Engineer: The target is bacterial large ribosomal subunit protein uL29.

Target sequence: MSINDLRELSIMELENKILDLKKELMDSRFALATSQIEDTSVFKKIKKEIAQANTILNQKINDMNAEDNNE

Starting nanobody sequence: EVQLVESGGGLVEAGGSLRLSCVASGLTRSPKIMAWFRQVPGQEREFVSHIIWRSGSTYYADSVKGRFTISRDNAKNAMYLQMNELKPDDTAVYYCAAIQFLSPGALVNGGFSFWGQGTQVTVSS

The two are predicted to dock like this:
Amino acid sequence: MSINDLRELSIMELENKILDLKKELMDSRFALATSQIEDTSVFKKIKKEIAQANTILNQKINDMNAEDNNE
Amino acid sequence: EVQLVESGGGLVEAGGSLRLSCVASGLTRSPKIMAWFRQVPGQEREFVSHIIWRSGSTYYADSVKGRFTISRDNAKNAMYLQMNELKPDDTAVYYCAAIQFLSPGALVNGGFSFWGQGTQVTVSS
């Protein structure tokens, strides 16, 4: 999922996406530890997606917190 | 002092409906987000639904989607949860919550600024 695709998600969708990615990373680490996989390139990809999603989430949170709802 | 007051809970037969209300007082600004959570004793608090106050955009937990409808009345600082097709699994204490400053993860984990006292919903079979 590209960073531009992430920008189209809502705050809640981003929080859920990050939870899903963290579970995927944990599952991949378990598969490596039990010798079900040997290739670790997927960890770098998942970690990058998590970092991108957190960046966009924080931007959206900051934007919402700056809004003036009483205007 | 900010107060959130829930009402509308009660006992209802499976398949029935209830409408919960939450009225906010003492807010100097409208909240950013208001939400409903529910909790069964001995279990973690569960997200039910939220509404983005400014836009009116809504979000629902999968377990209630299509059966529950969240809405707001901006003039009354009130939020509502219409609960249809109620199941015994919906039995819980329902809490109204509000955020004026959003932190990462708060929507999922219940890190809201203000909470009501809760209203009991009991669904009999």
């Amino acid at each position: 999922m590209s960073i531009n695709d992430l920008r189209e998600l809502s705050i809640m969708e981003l929080e859920n996406k990050i939870l899903d990615l963290k579970k995927e990373l944990m599952d991949s680490r378990f598969a490596l530890a039990t010798s079900q996989i040997e290739d670790t390139s997927v960890f770098k990809k998942i970690k990058k997606e998590i970092a991108q999603a957190n960046t966009i989430l924080n931007q959206k949170i900051n934007d919402m917190n700056a809004e003036d709802n009483n205007e | 002092e900010v107060q959130l007051v829930e009402s509308g809970g009660g006992l209802v037969e499976a398949g029935g409906s209830l409408r919960l209300s939450c009225v906010a007082s003492g807010l100097t600004r409208s909240p950013k987000i208001m939400a409903w959570f529910r909790q069964v004793p001995g279990q973690e608090r569960e997200f039910v639904s939220h509404i983005i106050w400014r836009s009116g955009s809504t979000y629902y937990a999968d377990s209630v989607k299509g059966r529950f409808t969240i809405s707001r009345d901006n003039a009354k600082n009130a939020m509502y949860l219409q609960m249809n097709e109620l199941k015994p699994d919906d039995t819980a204490v329902y809490y109204c919550a509000a955020i004026q400053f959003l932190s990462p993860g708060a929507l999922v984990n219940g890190g809201f600024s203000f909470w009501g006292q809760g209203t009991q919903v009991t669904v009999s079979s």

Analyst: All structures and binding effects here are computed, not measured, and may be mistaken.

Engineer: The first mutant makes I52V, F101L and L102S in the binder. I52 in CDR2 rests on target M64. In CDR3, F101 touches target N65, while L102 lies against target I11 and I61 and hydrogen-bonds to N65 through its backbone. Would swapping the starting sequence for this mutant improve our hit?

Analyst: No, a setback is predicted. The mutant has no reliable placement on the target. Serine probably gives up the leucine's hydrophobic packing, but the three changes can't be judged separately.

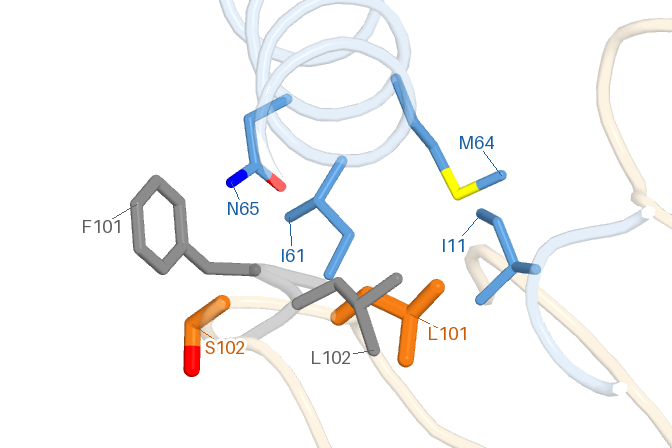
Binder changes L102S and F101L beside target I11, I61, M64 and N65, with old side chains gray, new ones orange and target residues blue. Dashes in these pictures mark polar contacts in a single prediction; some don't hold up in repeat predictions, and the text doesn't count them.

Engineer: Binder S103 in CDR3 only grazes target E15 and I61. Gain, loss or no change from S103F?

Analyst: A predicted loss, with no dependable bound structure. The loop may accommodate a phenyl ring poorly, though the contacts don't show why.

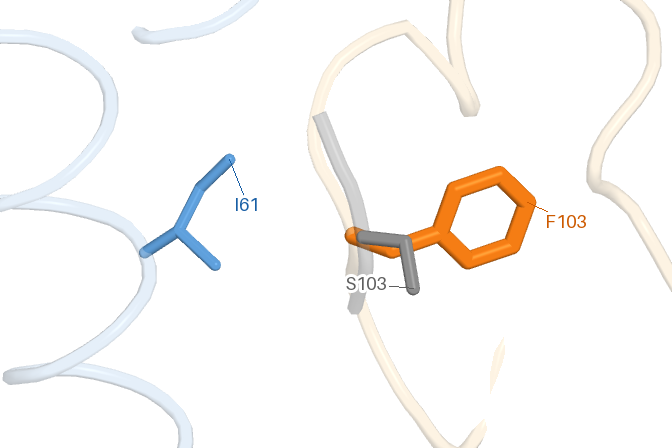
Binder change S103F near target I61.

Engineer: Binder R29 in CDR1 brushes target N70, R54 in CDR2 brushes target E67 and D68, and L102 sits on target I11 and I61. How do R29S, R54K and L102F together alter recognition?

Analyst: Recognition is expected to worsen, and the binding geometry becomes uncertain. Phenylalanine is hydrophobic but may have an unsuitable shape for the leucine's site. Losing either arginine could also matter.

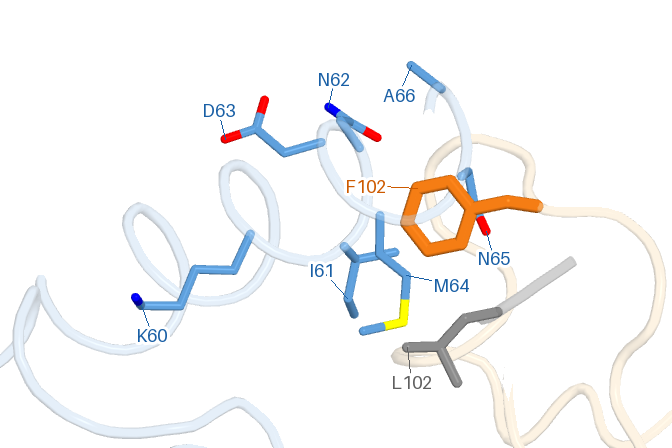
Binder change L102F, overlaid on the earlier design's pose, beside target residues K60 through A66.

Engineer: R29Y alone replaces the binder arginine that skims target N70. Can you tell me whether it improves or worsens binding?

Analyst: Neither; the prediction looks neutral. The tyrosine settles against target N69, apparently exchanging one peripheral contact for another. The starting design remains the parent sequence.

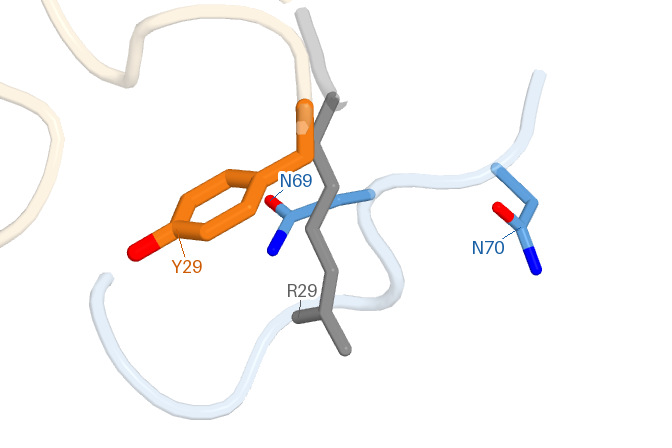
Binder change R29Y with target N69 and N70.

Engineer: Binder Y59 in CDR2 touches target M12 and hydrogen-bonds to N16. In CDR3, the G105 backbone bonds to target E15, and L107 covers target I11 and M12. Would a mutant with Y59N, G105S and L107R improve our hit?

Analyst: No, it's a predicted setback, and no convincing complex emerges. Arginine brings charge to a hydrophobic patch and asparagine removes a ring from it, so either could be responsible. The serine's share is unknown.

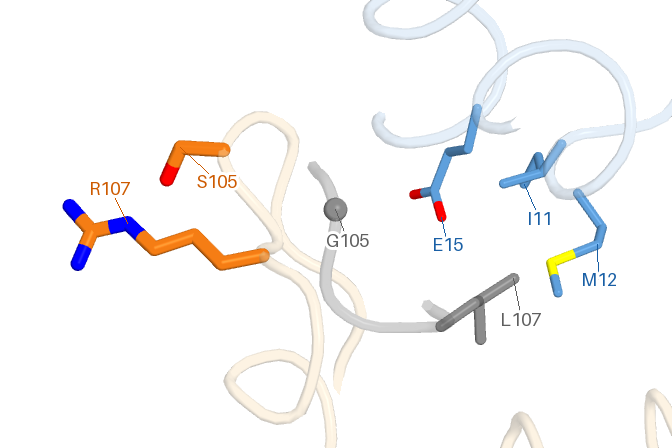
Binder changes L107R and G105S, superimposed on the earlier design's pose, with target I11, M12 and E15.

Engineer: Binder I33 in CDR1 leans on target M64. Gain, loss or no change from I33Y?

Analyst: A computed gain, so I33Y enters the parent sequence. The tyrosine also contacts target M64, while binder I52 no longer does. A broad aromatic face often suits methionine and may cover it better than the two isoleucines do.

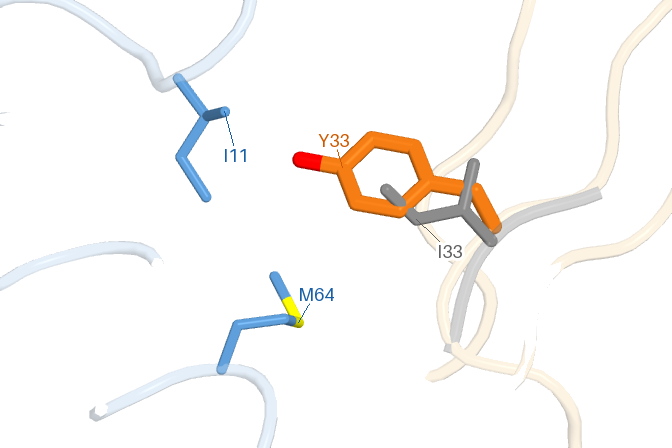
Binder change I33Y with target I11 and M64.

Engineer: Binder R29 now rests on target D68. Y59 still meets target M12 and N16, and L102 meets target I11, I61 and N65. How do R29K, Y59A and L102K alter recognition?

Analyst: Predicted recognition worsens sharply, leaving no trustworthy contacts to examine. Likely costs are a charged lysine between the target's isoleucines and the loss of the tyrosine's packing and hydrogen bond, though neither is isolated.

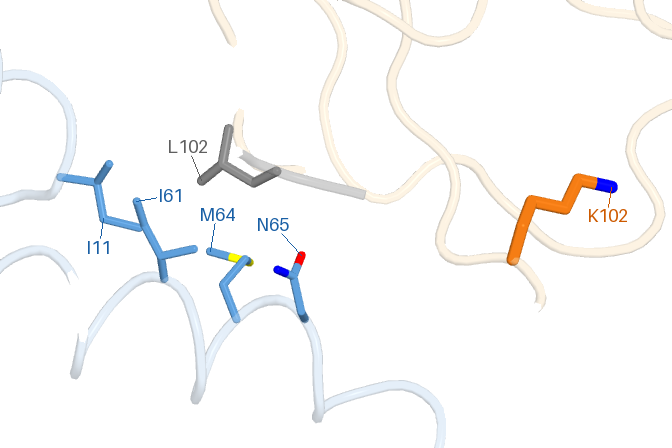
Binder change L102K, placed on the earlier design's pose, with target I11, I61, M64 and N65.

Engineer: Binder S57 in CDR2 has no consistent partner, F101 lies on target N65, and S103 skims target E15 and I61. Do S57A, F101R and S103V improve or worsen binding?

Analyst: Neither; the modelled effect is neutral, and the parent sequence stays. Alanine finds no lasting contact, arginine keeps the packing on target N65, and valine remains at the fringe. Binder position 101 seems not to need a ring.

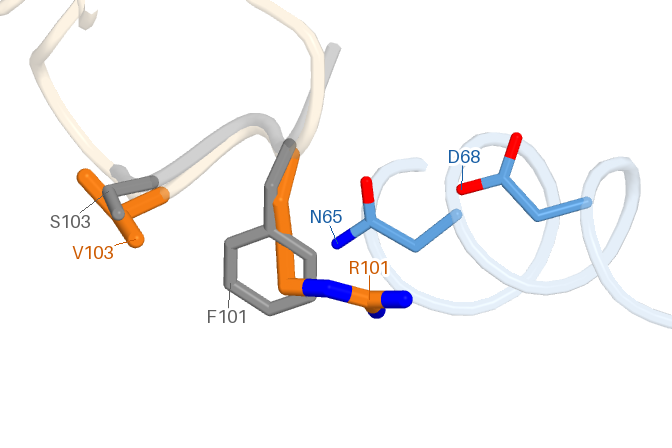
Binder changes F101R and S103V with target N65 and D68.

Engineer: S103H puts histidine at that same binder position, where serine scarcely reaches target E15 and I61. Would swapping the parent sequence for this mutant improve our hit?

Analyst: Yes, an improvement is predicted, and S103H carries forward. Histidine touches those residues just as lightly, so the contacts don't explain it. Size alone is now an unlikely explanation for the phenylalanine result.

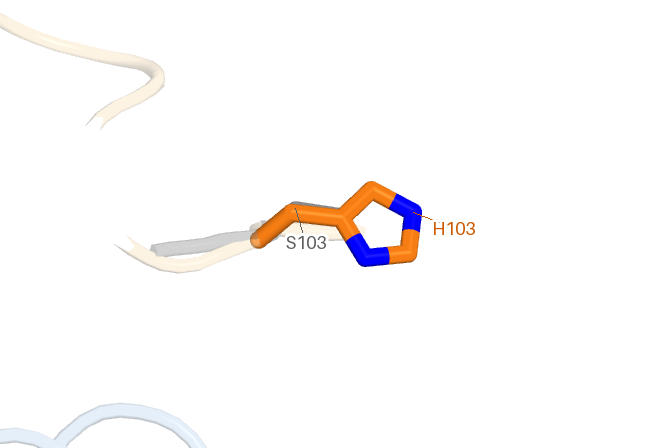
Binder change S103H, with no target residue close enough to be drawn.

Engineer: Binder G105 offers a backbone hydrogen bond to target E15. Gain, loss or no change from G105F?

Analyst: A predicted gain, and it joins the parent sequence. The backbone bond survives, and the ring spreads over target E15, I18, L19 and L57. Covering this largely hydrophobic helical surface probably outweighs binder L107 losing its own packing and backbone bond with target E15.

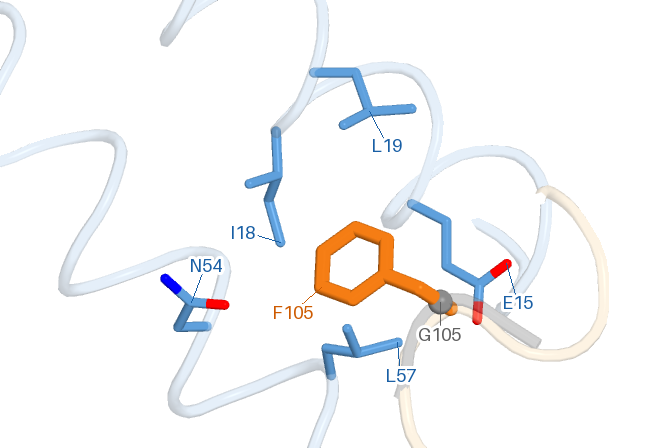
Binder change G105F among target E15, I18, L19, N54 and L57.

Engineer: Binder L107 still sits against target I11 and M12. How does L107Y alter recognition?

Analyst: Recognition is predicted to become much worse, with no credible docking arrangement. This single change suggests a snug site that accepts leucine but not a longer, rigid ring with a polar tip.

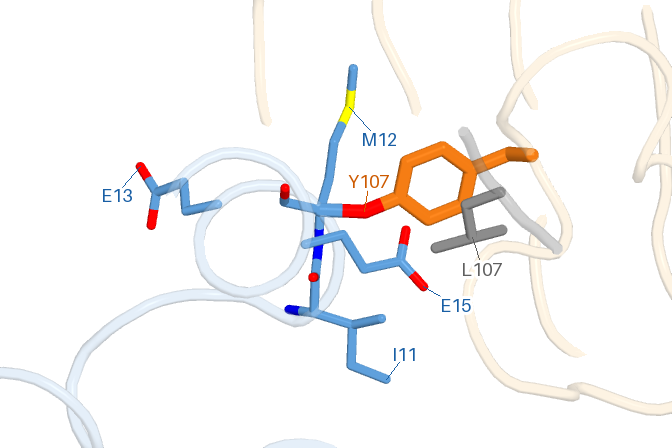
Binder change L107Y with target I11, M12, E13 and E15.

Engineer: Binder S30 in CDR1 grazes target N69 and E71, F101 contacts target N65, and N109 in CDR3 has no regular partner. Can you tell me whether S30Y, F101K and N109F improve or worsen binding?

Analyst: They improve predicted binding, and all three are kept. The tyrosine lies against target E71, the lysine hardly reaches target N65, and the new phenylalanine takes over target L19 from binder V108. The added rings may bury more surface, but no single change can take the credit.

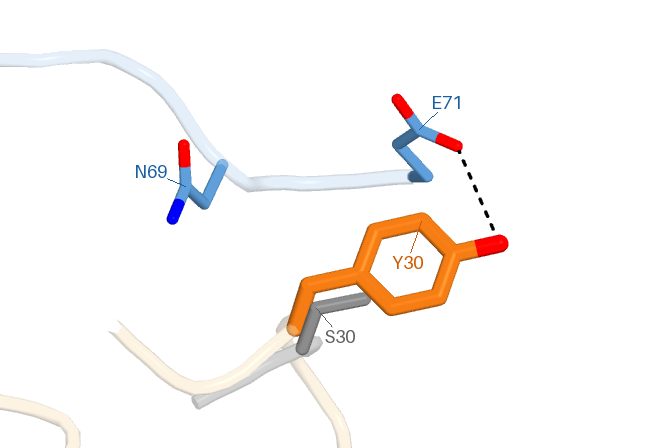
Binder change S30Y with target N69 and E71.

Engineer: Binder Y59 engages target M12 and N16, L102 engages target I11, I61 and N65, and P104 in CDR3 rests on target I61. Would adopting Y59R, L102I and P104D improve our hit?

Analyst: No, the prediction is a large setback. Arginine trades the tyrosine's contacts for a hydrogen bond to target S10 and a salt bridge with E13. Isoleucine keeps target I61 and N65 but exchanges I11 for M64, and aspartate only brushes target E15, N58 and I61. The backbones of binder A106 and L107 gain bonds to target E15. The new polar contacts apparently can't repay the lost hydrophobic packing.

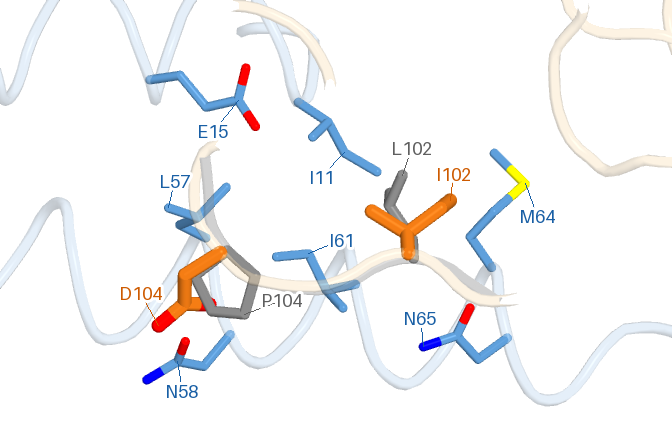
Binder changes L102I and P104D with target I11, E15, L57, N58, I61, M64 and N65.

Engineer: Binder R54 now forms a salt bridge with target E67 and hydrogen-bonds to N69 and the D68 backbone. Y59 meets target M12 and N16. V108 in CDR3 lies on target M12 and E15, with a backbone bond to the latter. Gain, loss or no change from R54H, Y59A and V108K?

Analyst: A large predicted loss. Histidine just grazes target D68, alanine holds no contact, and lysine turns to target N16 and L19. Binder H50 also leaves target M12, while binder K32 and Y33 rearrange their contacts around target M64. Uncovering the target's M12 and releasing its acidic loop are both plausible causes.

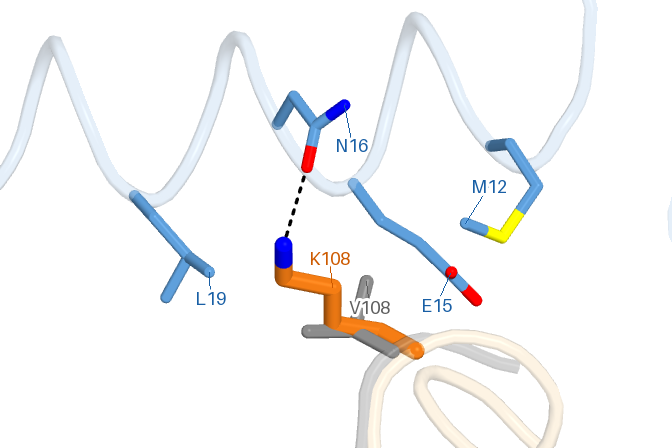
Binder change V108K with target M12, E15, N16 and L19.

Engineer: Binder L102 spans target I11 and I61, its backbone bonded to target N65. How does L102W alone alter recognition?

Analyst: Modelled recognition worsens greatly, and the binder's position can't be established. Tryptophan is probably too bulky. Mutants carrying serine, phenylalanine, lysine or isoleucine here also fare worse, albeit alongside other changes, suggesting that leucine's shape matters as well as its hydrophobicity.

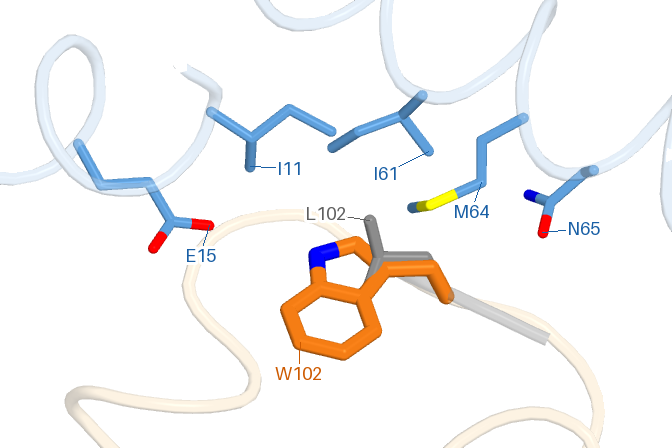
Binder change L102W with target I11, E15, I61, M64 and N65.

Engineer: Binder Y59 lies against target M12 and hydrogen-bonds to N16. Does Y59F improve or worsen binding?

Analyst: Neither; predicted binding is about the same, and tyrosine stays. Phenylalanine keeps the contact with target M12 without the hydrogen bond, so the ring appears to matter more than the hydroxyl.

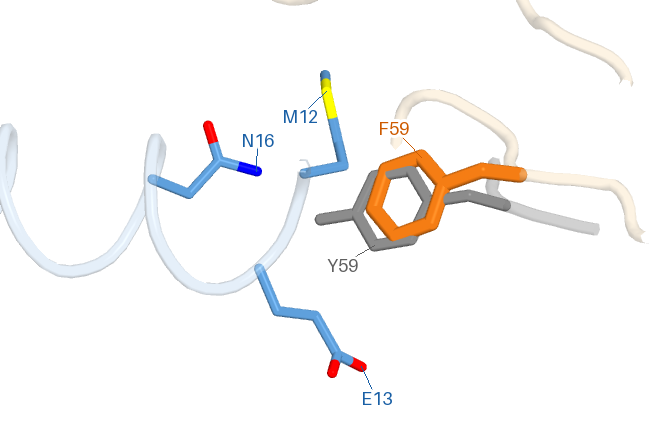
Binder change Y59F with target M12, E13 and N16.

Engineer: Which design comes out best overall?

Analyst: The one carrying S30Y, I33Y, F101K, S103H, G105F and N109F. It is predicted to bind far better than the start, with a confidently modelled interface.

Final sequence: EVQLVESGGGLVEAGGSLRLSCVASGLTRYPKYMAWFRQVPGQEREFVSHIIWRSGSTYYADSVKGRFTISRDNAKNAMYLQMNELKPDDTAVYYCAAIQKLHPFALVFGGFSFWGQGTQVTVSS

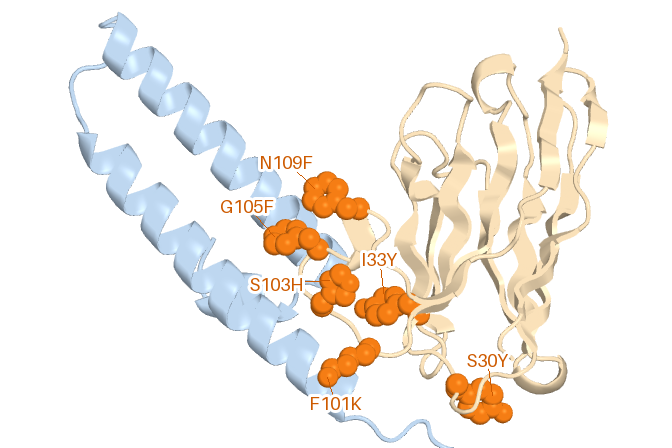
The whole final complex, with the target pale blue, the binder pale orange and side chains that differ from the start as orange spheres.

Engineer: What does this target want from a binder?

Analyst: The predictions favor close hydrophobic packing on its helices. Binder L102 and L107 cover target I11, with L102 and P104 on target I61. Binder F47, H50, L107, V108 and a ring at 59 surround target M12. Aromatics are favored at binder 33, against target M64, and at 105, against target I18, L19 and L57. Rings at binder 30 and 109 have support only as part of a combined change.

Around that core, the favored design keeps backbone hydrogen bonds from binder 102 to target N65 and from binder 105 and 108 to target E15, while binder K32 and R54 engage the target's acidic loop. Binder 101 looks tolerant, 29 accepts tyrosine, and 103 favors histidine for unclear reasons.

The predictions argue against large rings at binder 102 or 107 and phenylalanine at 103. Less directly, they also discourage removing the ring at 59 or putting charge at 102, 104, 107 or 108, even when new polar contacts appear.